User: The target is 5-carboxymethyl-2-hydroxymuconate isomerase from Acinetobacter.

Target sequence: MPHIHLEYSDQLQALEMKPLLSRINRTLVENGLFGNASDIKSRAICQQDYVIGLDESAQAYVHAKISILKGRSTALKQEISRTVLEVLQDYLPPQNELTLQLCVEILEMDPDIYSKAIIHP

Starting binder: GPDFEFENEAEEDFFHGMMQAAKLGPKRKARAERIILAILADTKDPRARAMLERLLERVRAVR

Backbone model:
């Protein structure tokens, strides 16, 4: 852990998501929010079937879900979510005729039921 | 050897992450200090506070 899932609406599919994911991971490590860069696994999926509100205006969204083990304070979790939101804002400048909503959510995993193994070459 | 015992993996990860960030330069060091202080303000458990105060002291000592 951590696991980062970006879901985004398809108006944004021309944007390069791998550089965004890399920037998220790098910023989290450089700000000291996680101690081991190799533990951060980030991925993105383009959503084609979505509705925002009442579907009355041109809107797009990015939703980042950040799954971390329990044991971090509320203030640390807030700093993680704020950091990722800032990276999203910096990477995704205003889009012509499109309202863009950026959302970051912290999800907590119970360490007693999270399993991980590393297979070395 | 460890300077003190960590209560859990999240605490150890945080301590090491803050120390690594502080060594990257003065802007990263200042950010690490702000984060630690914000967490201290939200922390009441005496053991957790002691760990955070020790971490803050070490981050501040990074040159």

Reply: Every structure and effect described here comes from computational prediction, not measurement.

User: The first trial gives the binder glutamate in place of Asp42. What happens?

Reply: The prediction is essentially unchanged, so the starting design remains the current lead. Asp42, on the binder's second helix, only grazes the target's Thr74 and Ala75, and the longer glutamate finds no lasting contact.

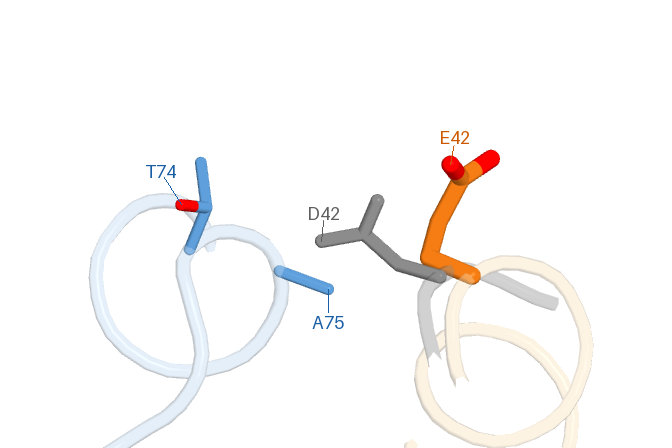
Glutamate (orange) in place of Asp42 (gray), with target residues Thr74 and Ala75 in blue. Dashes in these pictures mark polar contacts in a single prediction; the text counts only contacts that most of the models share.

User: What about asparagine in place of Asp13, with valine in place of Ile35?

Reply: The pair is expected to hurt badly. Asp13, on the first helix, rests against target Phe34, hydrogen-bonds to the Gly35 backbone and forms a salt bridge with Arg72. The binder's Ile35 meets target Glu79. The edits remove a charge and shorten a side chain, but the binder can no longer be placed reliably, and either could be responsible.

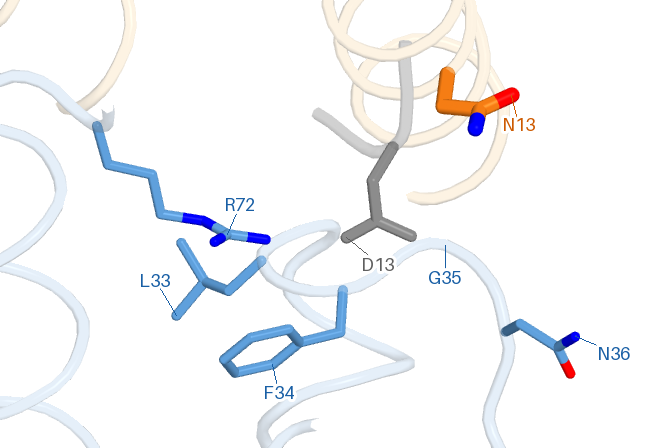
Asparagine in place of Asp13, with target Phe34, Gly35 and Arg72.

User: And asparagine in place of Leu24, with arginine in place of Ile35?

Reply: This comes out far behind in the prediction. The original side chains lie against target Glu30 and Glu79, respectively. Polar replacements may spoil that packing, though there is no trustworthy bound arrangement to inspect.

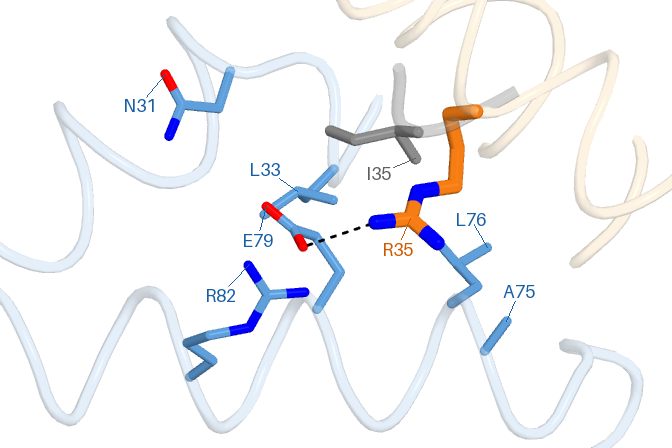
Arginine in place of Ile35, with target Leu76, Glu79 and Arg82.

User: What does leucine in place of Asp13 do alone?

Reply: It is predicted to diminish binding sharply, leaving the binder's placement uncertain. Leucine can neither pair with target Arg72 nor hydrogen-bond to Gly35 through its side chain, which suggests that those polar links anchor the helix.

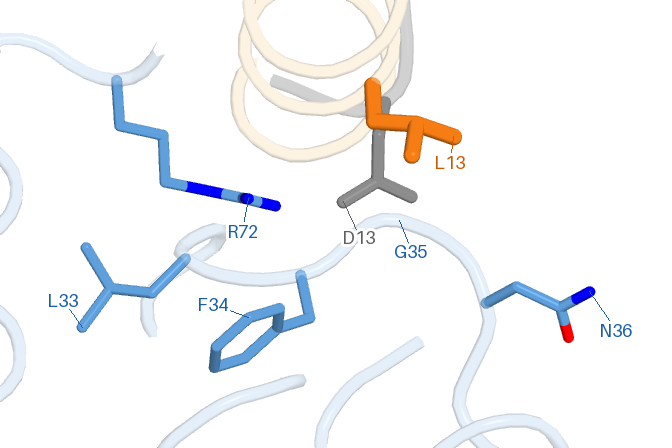
Leucine in place of Asp13, with target Phe34, Gly35 and Arg72.

User: How about arginine in place of His16?

Reply: The modelled interface improves, and this becomes the current lead. His16 has no consistent partner, whereas arginine reaches from the first helix to Gly35 in a target loop. Its length and flexibility may suit that stretch of backbone.

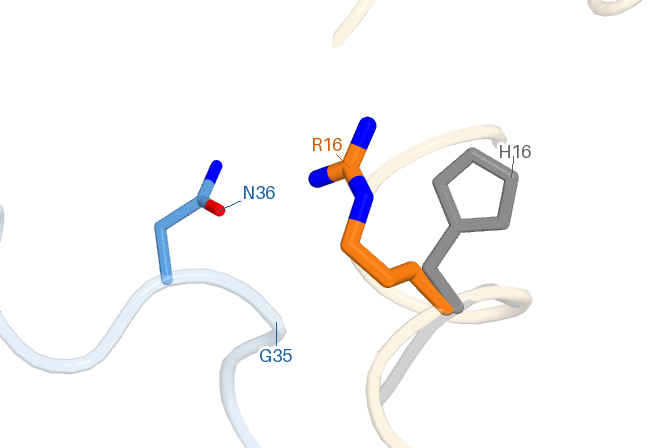
Arginine in place of His16, with target Gly35 and Asn36.

User: With Arg16 present, what does glutamate in place of Asp42 do?

Reply: The prediction stays about level, and the edit is not kept. Where aspartate only brushes the target, glutamate hydrogen-bonds to Ser73 and the backbone of Thr74 and Ala75. The contacts don't explain why this brings no gain.

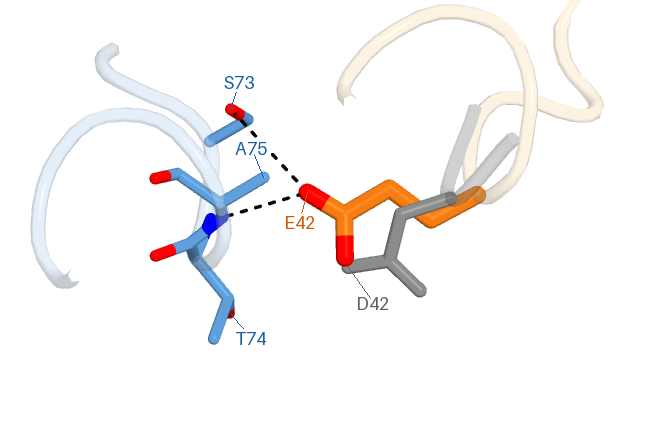
Glutamate in place of Asp42, with target Ser73, Thr74 and Ala75.

User: What about alanine in place of Arg16 and methionine in place of Ala21?

Reply: Together they are expected to hurt greatly, and no dependable placement emerges. Alanine lacks arginine's reach toward target Gly35, while methionine may crowd the spot where Ala21 skims target Glu30, Asn31 and Gly32.

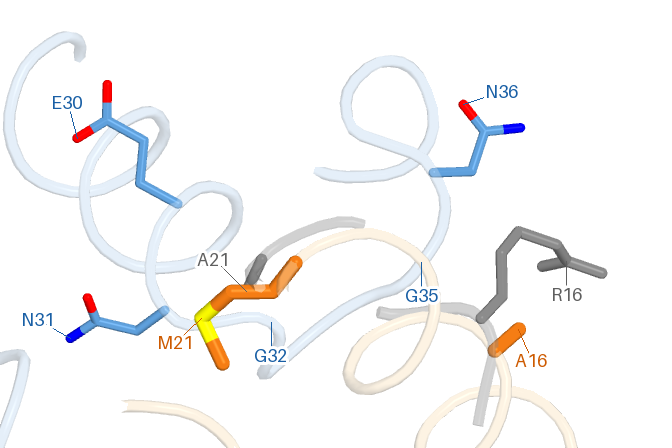
Methionine in place of Ala21 and alanine in place of Arg16, with target Asn31, Gly32 and Gly35.

User: And glycine in place of Asp13, with valine in place of Arg16?

Reply: The modelled interface deteriorates severely. Valine still touches target Gly35, and glycine makes a backbone hydrogen bond to it, but position 13 loses target Phe34 and Arg72. Contact with Gly35 alone seems insufficient.

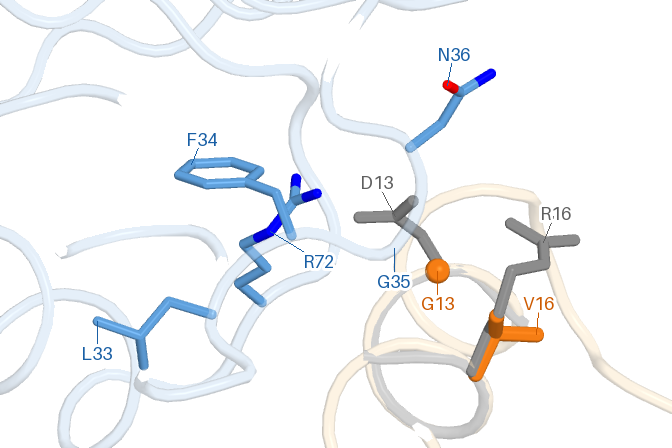
Glycine in place of Asp13 and valine in place of Arg16, with target Phe34, Gly35 and Arg72.

User: What comes of proline in place of Ala10 and threonine in place of Ile39?

Reply: They come out ahead in the prediction, and both join Arg16 in the current lead. Proline keeps alanine's contacts with target Gly71 and Arg72. Threonine trades isoleucine's packing against target Ala75 and Leu76 for contact with Ser73, including a hydrogen bond. That pairing of small polar residues may help, but neither edit is tested alone.

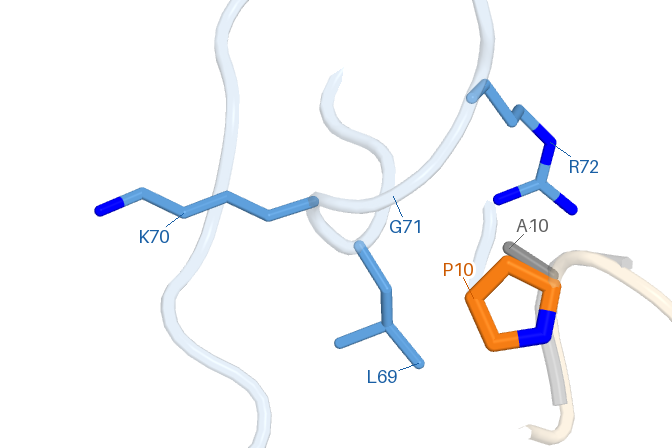
Proline in place of Ala10, with target Gly71 and Arg72.

User: How does lysine in place of Arg28 fare?

Reply: It is predicted to diminish binding. Lysine, on the second helix, still lies against target Glu30 and hydrogen-bonds to Asn31, but the salt bridge to Glu30 disappears. Arginine's broad, forked tip probably meets that carboxylate better, so positive charge alone seems inadequate.

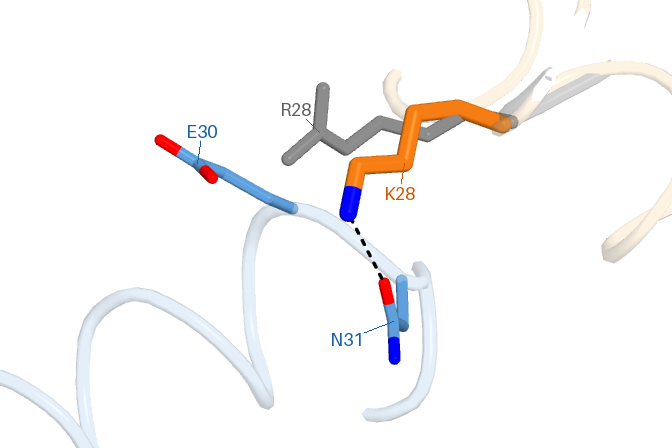
Lysine in place of Arg28, with target Glu30 and Asn31.

User: What about histidine in place of Arg16, with leucine in place of Thr39?

Reply: The pair falls far behind in the prediction. Histidine touches and hydrogen-bonds to target Gly35, but the binder's Gln20 loses its own bond there. Leucine gives up target Ser73 for Ala75 and Leu76, resembling the original isoleucine. Both edits undo features of earlier gains, and either may contribute.

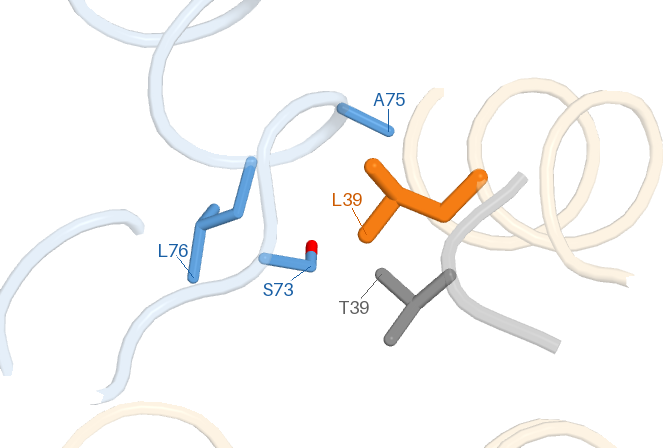
Leucine in place of Thr39, with target Ser73, Ala75 and Leu76.

User: And tyrosine in place of Pro10, with isoleucine in place of Arg31?

Reply: The modelled interface deteriorates greatly. Tyrosine keeps target Gly71 and Arg72 and adds Leu76, while isoleucine keeps target Asn31. However, the binder's Asp13 and Thr39 lose their packing against target Phe34 and Ser73, respectively. The bulky ring may nudge the helices out of position.

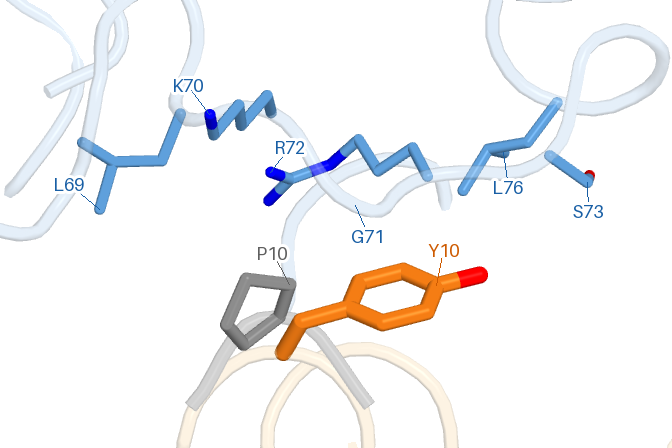
Tyrosine in place of Pro10, with target Gly71, Arg72 and Leu76.

User: What does glutamate in place of Asp42 do alongside Pro10 and Thr39?

Reply: It makes no appreciable difference to the prediction, so Asp42 stays. Aspartate now already hydrogen-bonds to the backbone of target Ala75. Glutamate adds contacts with Ser73 and Thr74, again without an evident benefit.

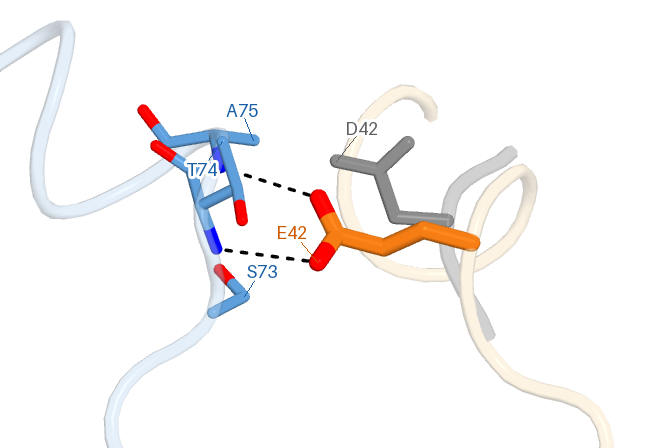
Glutamate in place of Asp42, with target Ser73, Thr74 and Ala75.

User: How about glutamate in place of Arg16 and leucine in place of Met18?

Reply: They are expected to hurt considerably. Leucine retains methionine's contact with target Gly32 and adds a backbone hydrogen bond. Glutamate, though, lets go of target Gly35, and the binder's Asp13 loses its hold on target Phe34 and Gly35. A second negative charge one helical turn from Asp13 may disturb that anchor.

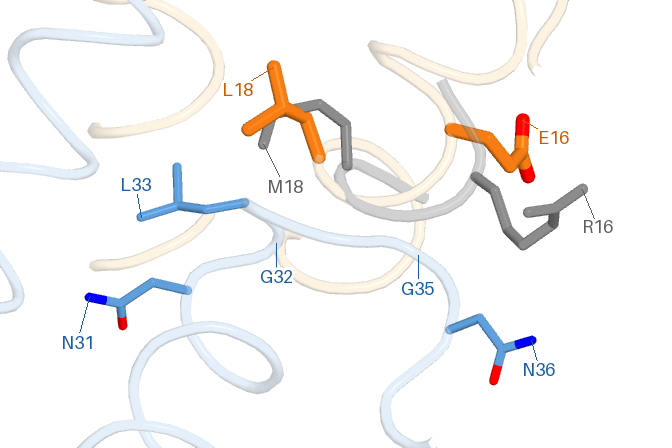
Leucine in place of Met18 and glutamate in place of Arg16, with target Gly32 and Gly35.

User: What happens with glutamate in place of Asp42 plus arginine in place of Ala48?

Reply: The combination is predicted to boost binding and becomes the current lead. Glutamate extends aspartate's backbone bond with target Ala75 to Thr74 as well, and nestles against Ser73 and Thr74. A target helix begins here, where exposed backbone NH groups can suit a carboxylate. Position 48, on the binder's third helix, has no stable target contact before or after, so contacts don't explain why this pair helps when glutamate alone does not.

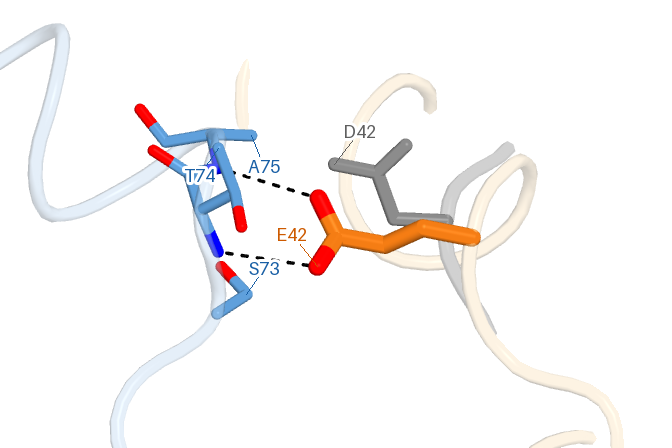
Glutamate in place of Asp42, with target Ser73, Thr74 and Ala75.

User: And aspartate in place of Glu42, keeping Arg48?

Reply: That comes out behind in the prediction. The shorter side chain loses the backbone bonds and only skims target Thr74 and Ala75. Glutamate's reach appears to matter with Arg48 present, and Glu42 stays.

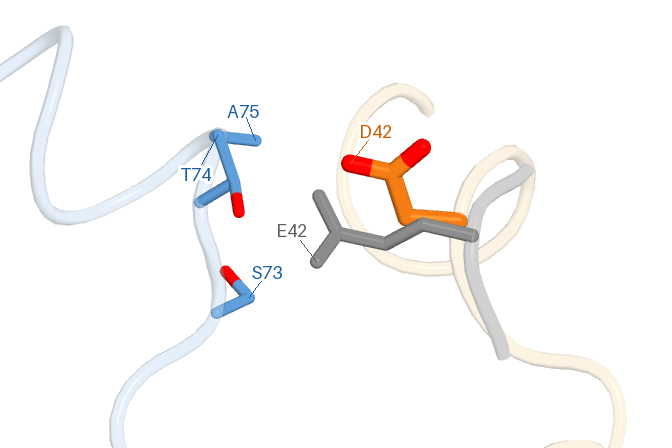
Aspartate in place of Glu42, with target Ser73, Thr74 and Ala75.

User: What about histidine in place of Ala21 and asparagine in place of Leu24?

Reply: The modelled interface deteriorates sharply. Histidine keeps alanine's contact with target Asn31 and adds hydrogen bonds to the Glu30 and Asn31 backbone, but asparagine scarcely reaches Glu30, where leucine sits snugly. The binder's Arg28, Arg31 and Ile35 also lose packing, which may outweigh the new bonds.

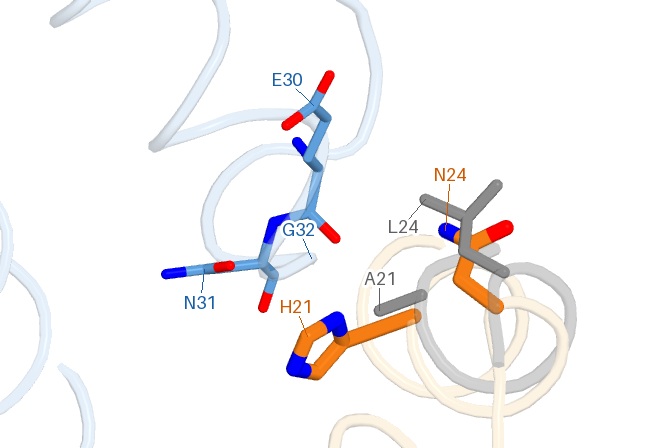
Histidine in place of Ala21 and asparagine in place of Leu24, with target Glu30, Asn31 and Gly32.

User: And glycine in place of Asp13, with tyrosine in place of Ala21?

Reply: This is predicted to diminish binding greatly, with no reliable placement of the binder. Glycine removes the carboxylate that pairs with target Arg72, and tyrosine may be too large for alanine's spot against target Asn31.

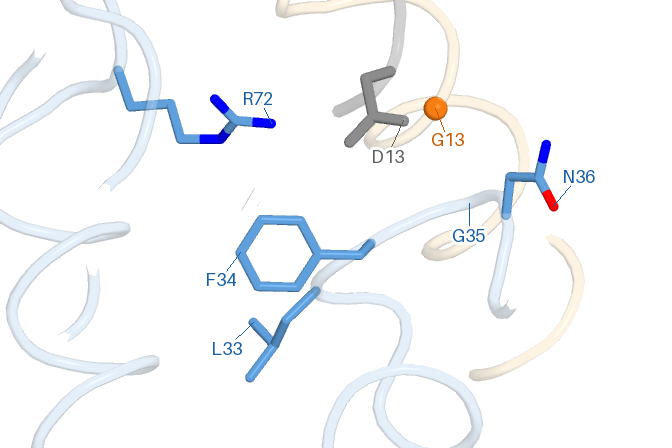
Glycine in place of Asp13, with target Phe34, Gly35 and Arg72.

User: Which design is best overall?

Reply: The current lead, carrying Pro10, Arg16, Thr39, Glu42 and Arg48. It comes out far ahead of the start, with a confidently predicted interface.

Final binder: GPDFEFENEPEEDFFRGMMQAAKLGPKRKARAERIILATLAETKDPRRRAMLERLLERVRAVR

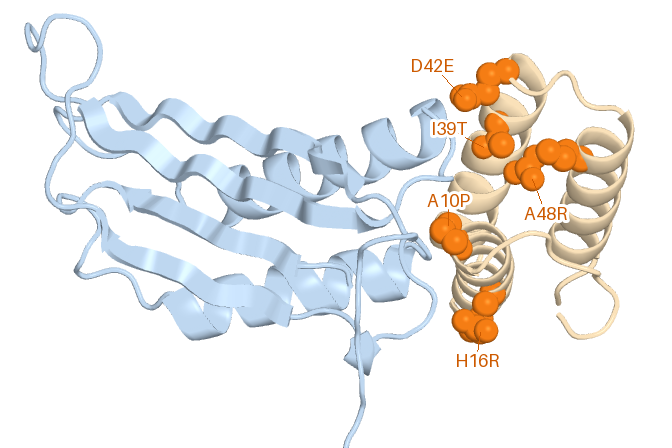
The final complex, with the target pale blue, the binder pale orange and side chains that differ from the start as orange spheres.

User: What does this target want from a binder?

Reply: The predictions favor two helices that bring well-matched polar groups to the target's loops and helix ends. The clearest preferences are aspartate at binder position 13 for target Arg72 and Gly35, arginine at 16 against target Gly35, and arginine at 28 for target Glu30. They also favor glutamate at 42 for the backbone of target Thr74 and Ala75, but only alongside Arg48. Proline at 10, against target Gly71 and Arg72, and threonine at 39, bonded to target Ser73, are supported as a pair.

Around these, the binder's nonpolar Phe14 and Ile35 cover target Leu76, while its Met18, Ala21 and Leu24 line the target from Glu30 to Gly32.

The predictions argue against removing the charge of Asp13 or substituting lysine at 28. From paired edits only, they also disfavor bulky residues at 10 or 21, polar ones at 24 or 35, and an acid at 16. Extra contacts are not expected to help when they come at the expense of the existing anchors.